The target is an acetyltransferase family protein.

Target sequence: MPLKQREMIAAQLFVPSEEEIVWIAETLSPVREIGLVTISPHHDGDWREISYQFHPDFWGRGFAIEALAAIIEFAFIHLSDQVLVAETQSANLASRRLLQRLGMSELRRLSRFGSDQIIYSIRR

Starting antibody Fv (VH and VL, each numbered sequentially): VH: QVQLVQSGAEVKKPGASVKVSCKASGYGFDEHVINWVRQATGQGLEWMGWIDPEDGDIYYAQKFQGRVTMTRNTSISTAYMELSSLRSEDTAVYYCAREYDRKSPGVLAYWGQGTTVTVSS VL: QSVLTQPPSVSAAPGQKVTISCSGSSSNIGNNHVSWYQQLPGTAPKLLIYDSSKLPSGIPDRFSGSKSGTSATLGITGLQTGDEADYYCGTLDLTEGAEAVFGGGTKLTVL

Predicted structure:
């Protein structure tokens, strides 16, 4: 298993506003873009949502955990968020396991566009 | 009757490696995450990382990154932890422990009996 | 030293009540649940409390847990000589990924 922790550099790609922030997750050596993490308003609530997309070649290597943990910590320390949420399909076992490993808890379930969704949360 | 049975005590010289085994029974091996924790004599508990037996996914404590390797063999329900480049401060009892459930990362409900590793010149 | 701070020792007489504190930070206890472990001499740790306040099956209700802010407390009432052990708090810490961390441990002596 390759060494994956501490190879991430978060490059903030500021698109418009303080309400939406985008990071590009990168490895350090060699530098490669491996994913995208976003904090943005959540459609159904007052708390912001964290969302993520990682290149399939880097799944199961601890990169997503490392990146998301850093961004959650950053948000709680620097961005005034008290709670962050993440939404995923109930059938998406990989995403559910990732959010669970970060210590997020199931907040509620709902249906969107014909599929069951689970909203996870973590609070400061 | 969840049970985790670990391999026997090891005596190693500095610079060597050690591989500890942890055989699980009483549950579906791939259903729960296994963590590794060590404890030096008279000291507290130190978390080393976890392995998910379902797909072999791993996460190592930063302190051990580069020296620890966790693997599993699902056909014999056994998890392994290997620590390389051993030093005298690696002398400890090494435990495998199963998480309470998948919603409870780091909550260690079932523990192996421990494996004493002694590193001495 | 330990990310989570516990008193090194506490003591009380049989039948009495004792509490053991566990102090952390916003990156651990502040945003995650706390677990507690009992380690009897010469044995592996045993889970006493999960989700900050819940008891696993087989743990008597004279054990209790609570959490407030960045601190957690283990309570033990009706102390018995068999409760003499080391007690550890544990939680998830987000500072360096998502790592489990433990307190330094508290030795309980029943006098």
């Amino acid at each position: 298993m390759p060494l994956k922790q501490r190879e991430m550099i978060a490059a903030q790609l500021f698109v418009p506003s303080e309400e939406e922030i985008v990071w590009i997750a990168e490895t350090l050596s060699p530098v490669r873009e491996i994913g995208l993490v976003t904090i943005s308003p959540h459609h159904d609530g007052d708390w912001r949502e964290i969302s993520y997309q990682f290149h399939p070649d880097f799944w199961g290597r601890g990169f997503a955990i490392e990146a998301l943990a850093a961004i959650i910590e950053f948000a709680f320390i620097h961005l005034s968020d008290q709670v962050l949420v993440a939404e995923t399909q109930s059938a998406n076992l990989a995403s559910r396991r990732l959010l669970q490993r970060l210590g997020m808890s199931e907040l509620r379930r709902l249906s969107r566009f014909g599929s069951d969704q689970i909203i996870y949360s973590i609070r400061r | 009757q969840v049970q985790l049975v670990q391999s026997g005590a090891e005596v190693k010289k500095p610079g060597a490696s050690v591989k500890v085994s942890c055989k699980a029974s009483g549950y579906g091996f791939d259903e729960h995450v296994i963590n590794w924790v060590r404890q030096a004599t008279g000291q507290g508990l130190e978390w080393m990382g976890w392995i998910d037996p379902e797909d072999g996914d791993i996460y190592y404590a930063q302190k051990f990154q580069g020296r620890v390797t966790m693997t599993r063999n699902t056909s014999i329900s056994t998890a392994y932890m290997e620590l390389s480049s051993l030093r005298s401060e690696d002398t400890a009892v090494y435990y495998c422990a199963r998480e309470y459930d998948r919603k409870s990362p780091g909550v260690l409900a079932y523990w192996g009996q421990g494996t004493t590793v002694t590193v001495s010149s | 030293q330990s990310v989570l701070t516990q008193p090194p020792s506490v003591s009380a007489a049989p039948g009495q009540k004792v509490t053991i504190s566990c102090s952390g930070s916003s990156s651990n206890i502040g945003n995650n649940h706390v677990s507690w472990y009992q380690q009897l001499p010469g044995t592996a740790p045993k889970l006493l409390i999960y989700d900050s306040s819940k008891l696993p099956s087989g743990i008597p209700d004279r054990f209790s847990g609570s959490k407030s802010g960045t601190s957690a407390t283990l309570g033990i009432t009706g102390l018995q000589t068999g409760d003499e052990a080391d007690y550890y708090c544990g939680t998830l810490d987000l500072t360096e990924g998502a790592e489990a961390v433990f307190g330094g441990g508290t030795k309980l002596t029943v006098l």

All structures and effects on binding described here are computed predictions, not measurements.

The first design carries VH Y59→I in CDR-H2, where the tyrosine rests against target Q5, G62 and I65. The modelled interaction becomes far weaker, and the starting Fv remains the current lead. The variant has no reliable placement on the target. Isoleucine is hydrophobic but short and branched, and probably cannot cover the surface spanned by the flat ring.

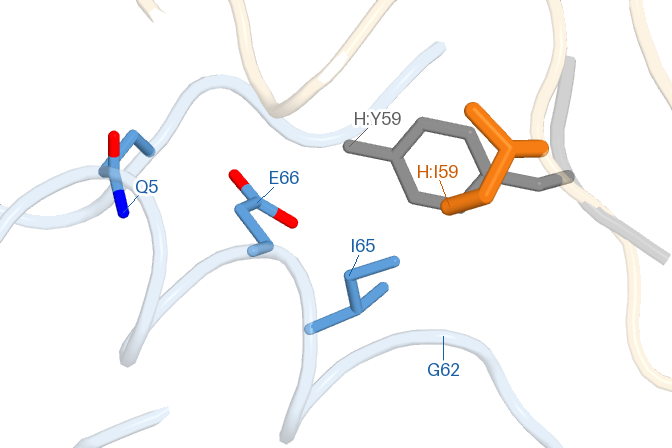
VH Y59→I with target Q5, G62, I65 and E66, showing the old side chain in gray, the new one in orange and target residues in blue. Only one of the repeated predictions is pictured each time, with dashes for its possible hydrogen bonds; only those that persist from model to model count as bonds in the text.

VL G97→V/A98→G alters neighbouring CDR-L3 residues: G97 grazes target E66 and A69, while A98 sits against target L102. Together they greatly weaken the modelled interaction, and neither is kept. The binding geometry is uncertain. Valine may restrict the loop, or glycine may give up a useful methyl contact, but the two effects cannot be separated.

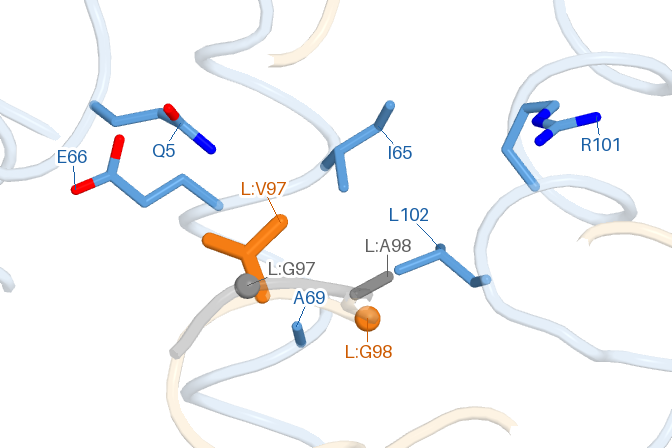
VL G97→V/A98→G, overlaid on the earlier design's pose, with target residues including E66, A69 and L102.

VL T95→S removes a methyl group from a CDR-L3 residue in marginal contact with target E73. The modelled interaction gets stronger, making this design the current lead. Serine keeps the same faint contact. Elsewhere, VL L92 meets target L102, while VH D52 and D55 lose their salt bridges to target R97. A small adjustment of the loop may improve nearby packing, although the contact at position 95 does not itself explain the gain.

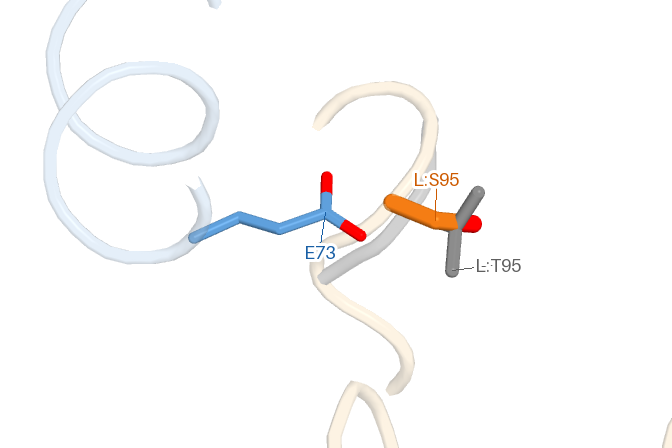
VL T95→S beside target E73.

In the same loop, VL L94→T replaces a leucine that lies against target A69. The result is a much weaker modelled interaction, so leucine stays. No dependable complex is predicted. A shorter, more polar side chain presumably makes a poorer partner for this nonpolar part of the target helix.

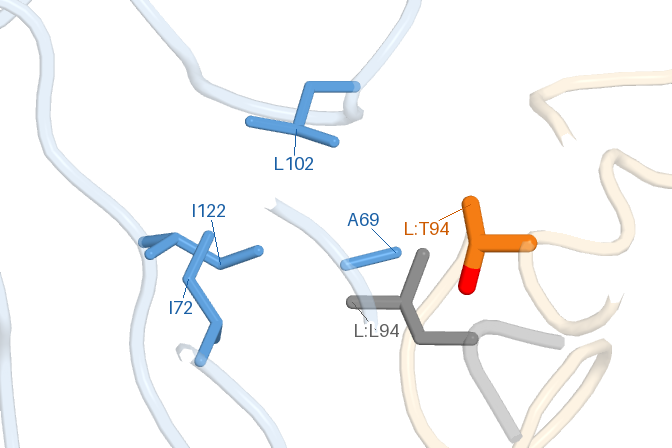
VL L94→T with target A69, I72, L102 and I122.

VH W50→E changes a CDR-H2 tryptophan that contacts target I65 and R101. The modelled interaction weakens sharply, and the current lead is unchanged. The new contacts cannot be assigned with confidence. Although glutamate could in principle pair with the arginine, it lacks the broad indole face that seems to serve both target side chains.

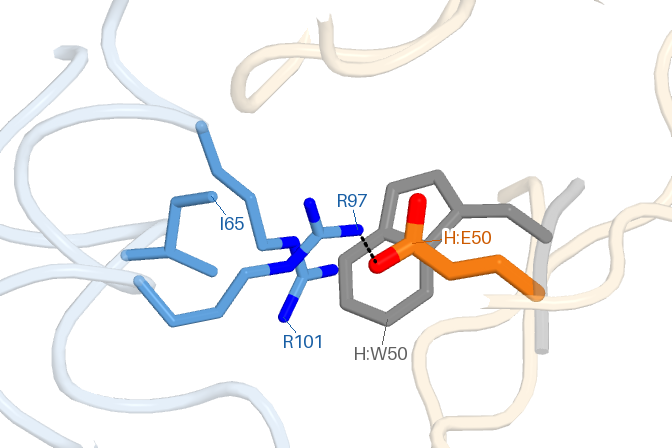
VH W50→E with target I65, R97 and R101.

VH W50→L puts an aliphatic side chain in place of the same ring against target I65 and R101. Here too the modelled interaction is far weaker, and tryptophan is retained. The Fv again lacks a well-defined position. Taken with the glutamate variant, this suggests that hydrophobicity alone is insufficient, and that the site favors a large aromatic surface, which can also stack with arginine.

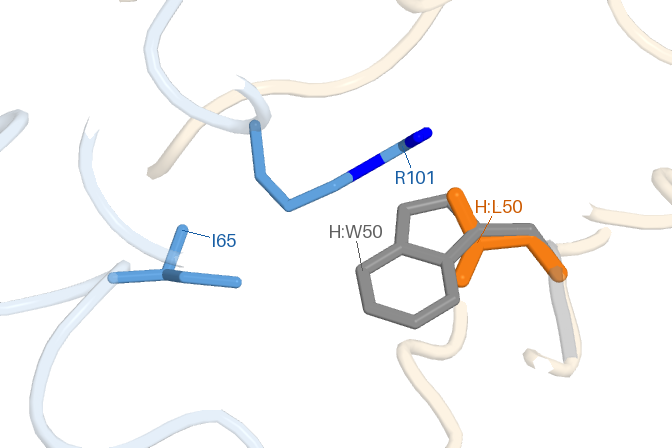
VH W50→L, overlaid on the earlier design's pose, with target I65 and R101.

In CDR-H3, VH P105→N replaces a proline that also leans on target R101. This design shows a large loss of modelled interaction strength and is set aside. Its placement is too uncertain to interpret. Proline restricts the backbone and offers a nonpolar ring, so asparagine may cost both loop shape and packing.

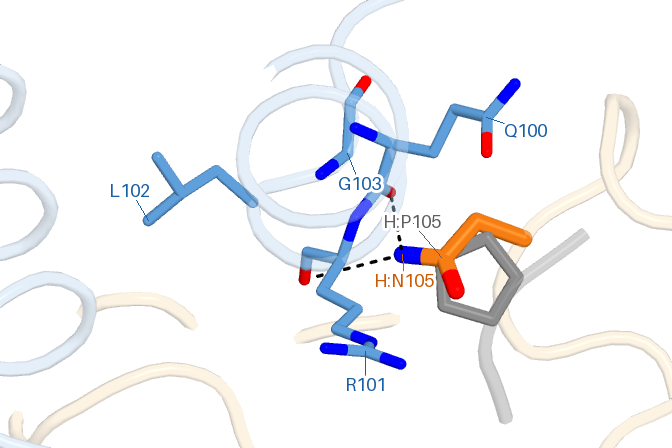
VH P105→N with target Q100, R101, L102 and G103.

VH I58→E/R102→W combines substitutions in CDR-H2 and CDR-H3. I58 only brushes target G62, while R102 lies against target R97 despite their shared positive charge. The modelled interaction gets much weaker, and both are dropped. No trustworthy arrangement emerges. Any relief of charge repulsion is apparently outweighed, perhaps by the bulk of tryptophan or by the new carboxylate, but neither substitution is tested alone.

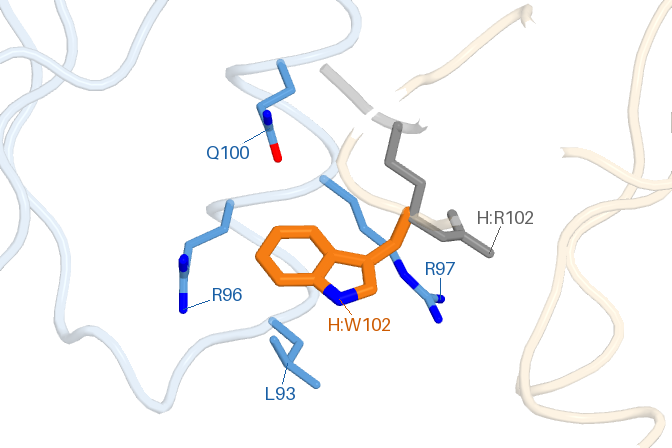
VH R102→W with target L93, R96, R97 and Q100.

VL N31→I changes a CDR-L1 asparagine that contacts target F76 and R124. A stronger modelled interaction follows, and the substitution joins VL T95→S in the current lead. Isoleucine keeps both partners, while VL L94 gains contact with target I72 and VH Q65 loses contact with target K4. A nonpolar side chain probably suits the phenyl ring and the aliphatic stem of the arginine better than an amide does.

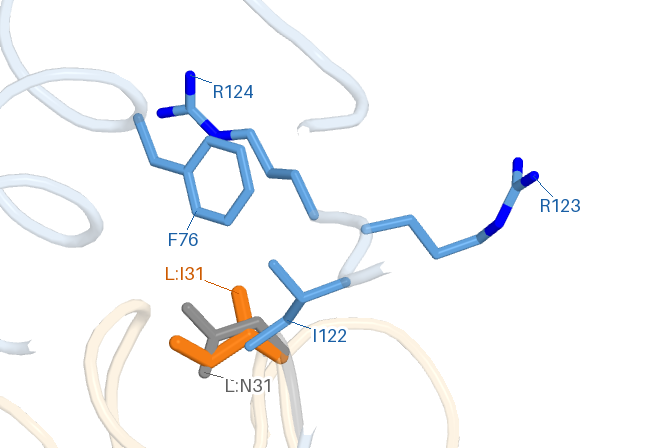
VL N31→I with target F76, I122, R123 and R124.

VH G106→M adds a side chain to a CDR-H3 position that just reaches target R101. The modelled interaction is greatly weakened, so glycine is kept. Methionine finds no consistent partner on the target. Target R101 loses its salt bridge to VH E99 and pairs instead with VH D52 and D57, the latter also touching target G60. The added bulk may disturb the loop around this arginine, and the replacement bridges do not appear to compensate.

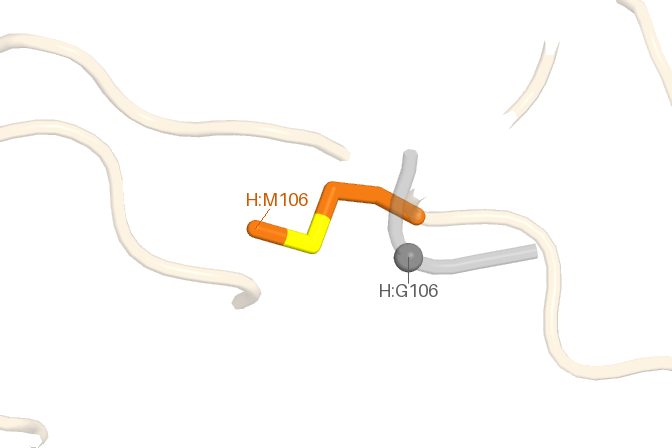
VH G106→M, with no target residue near enough to be drawn.

VH D52→Y replaces a CDR-H2 aspartate whose salt bridge to target R97 varies between models but is seen in the current lead. The modelled interaction becomes far weaker, and the design is not carried forward. Its binding mode is unresolved. Because an earlier design improves while losing this bridge, crowding by the tyrosine ring may matter as well as the loss of charge.

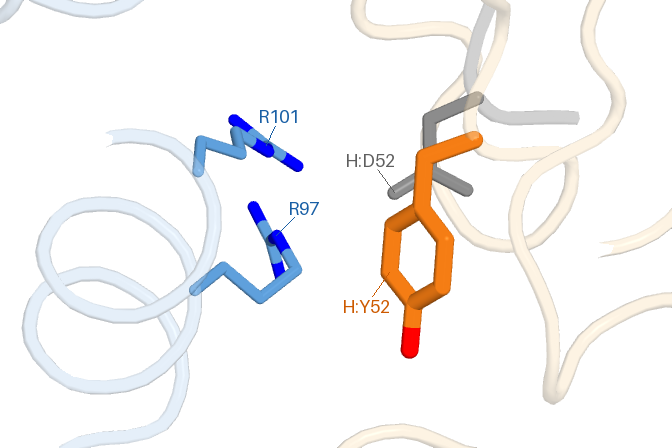
VH D52→Y with target R97 and R101.

VL N32→Y/E96→R changes two lightly engaged residues: N32 in CDR-L1 skims target L102, G103 and I122, and E96 in CDR-L3 skims target K4. The pair strengthens the modelled interaction, and both enter the current lead. Y32 hydrogen bonds to the backbone of target L102 and lies against target G103 and I122, whereas R96 only grazes target R6. In VH, D57 meets target G60, and I58 forms a backbone-to-backbone hydrogen bond with that glycine and contacts target R61. Contacts of VH P105 with target R101 and of VL L92 with target L102 are lost. The longer reach of tyrosine is a plausible contributor, but its effect is not isolated from that of the charge reversal.

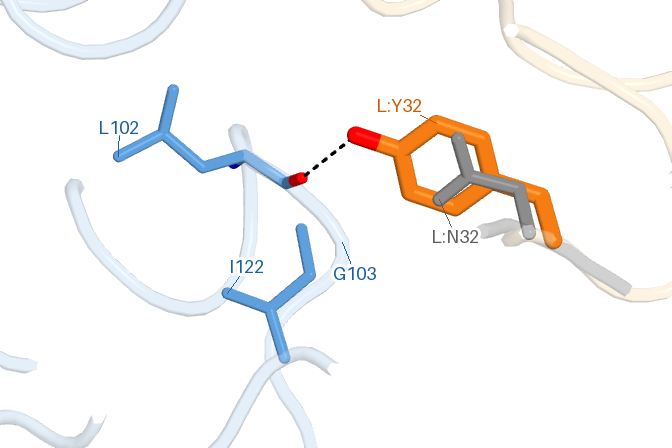
VL N32→Y with target L102, G103 and I122.

VH Y59→G/VL I31→R removes the ring that now contacts target R6, G62 and I65, and replaces the isoleucine lying against target F76, I122 and R124. Relative to the current lead, the modelled interaction is much weaker, and neither substitution is adopted. VH G59 has no stable target contact, while VL R31 still meets target F76 and R124 and hydrogen bonds to the backbone of target R123. VH V33 loses contact with target R101, VH W50 with target I65, and VH I58 no longer bonds to target G60. In exchange, VH D52 and D55 bridge to target R97, and VH P105 returns to target R101. Loss of the ring may loosen CDR-H2, consistent with VH Y59→I, though a cost from the arginine cannot be excluded.

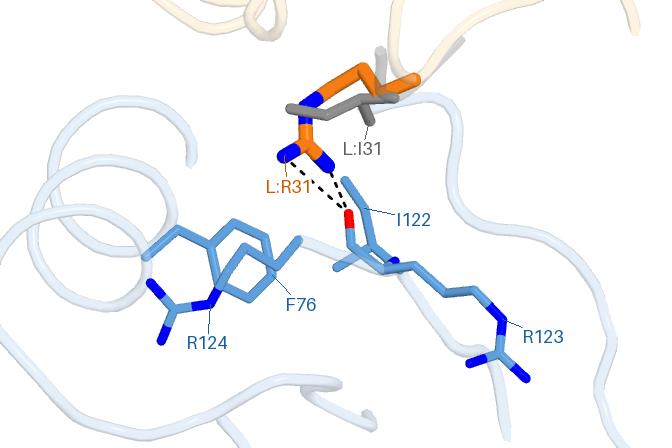
VL I31→R with target F76, I122, R123 and R124.

VL G30→P replaces a CDR-L1 glycine in glancing contact with target R124. The modelled interaction is essentially unchanged, and the current lead stands. Proline touches target R123 and R124 only lightly, suggesting that this peripheral position tolerates a stiffer backbone without benefiting from it.

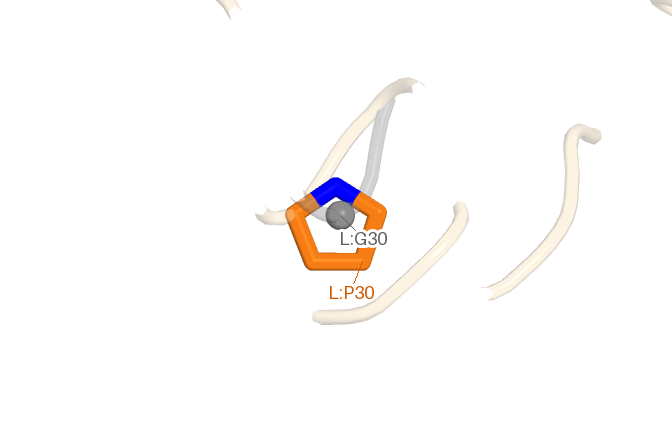
VL G30→P, with no target residue within drawing distance.

VH G56→D introduces a charge at a CDR-H2 position with no persistent target contact. The strength of the modelled interaction stays about the same, and glycine is retained. D56 makes a hydrogen bond through its backbone to target R61, and VH D57 bonds to that arginine's backbone. Meanwhile, the bond between VH I58 and target G60 disappears, and target R6 loses its contact with VH Q62 and its salt bridge to VL E99. These gains and losses may roughly cancel.

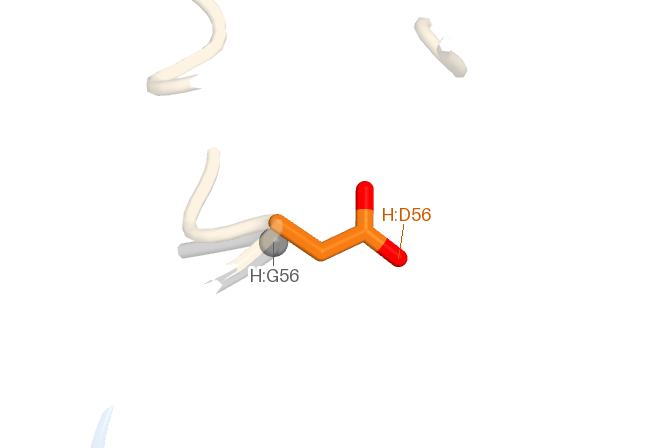
VH G56→D, with no target residue close enough to be shown.

The best design of the series carries VL N31→I/N32→Y/T95→S/E96→R, with VH unchanged. Its modelled interaction is far stronger than that of the starting Fv, and its interface is predicted with confidence.

Final sequence: VH: QVQLVQSGAEVKKPGASVKVSCKASGYGFDEHVINWVRQATGQGLEWMGWIDPEDGDIYYAQKFQGRVTMTRNTSISTAYMELSSLRSEDTAVYYCAREYDRKSPGVLAYWGQGTTVTVSS VL: QSVLTQPPSVSAAPGQKVTISCSGSSSNIGIYHVSWYQQLPGTAPKLLIYDSSKLPSGIPDRFSGSKSGTSATLGITGLQTGDEADYYCGTLDLSRGAEAVFGGGTKLTVL

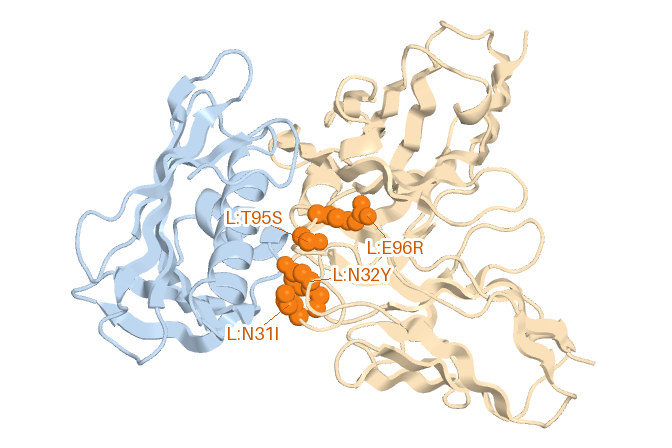
The whole final complex, with the target in pale blue, the binder in pale orange and the side chains that differ from the start as orange spheres.

Against this target, the predictions favor large aromatic residues in CDR-H2: VH W50 against target I65 and R101, and VH Y59 against target R6, G62 and I65. Acidic side chains complement the target's arginines, with VH E99 pairing with R101, VH E54 with R97 and VL E99 with R6, although none of these is varied directly. In VL, the models prefer hydrophobic side chains at I31 and L94, which between them cover target A69, I72, F76 and I122. They also favor serine at VL 95 and, tested only together with VL R96, a tyrosine at VL 32 that reaches the backbone of target L102.

The predictions argue against smaller, nonaromatic residues at VH 50 and 59, a short polar residue at VL 94, added bulk at VH 52 or 106, and asparagine in place of VH P105. The paired substitutions at VL 97 and 98 and at VH 58 and 102 are also disfavored. Extra salt bridges or hydrogen bonds bring no predicted benefit in designs that give up the aromatic packing on target I65 or the pairing of VH E99 with target R101.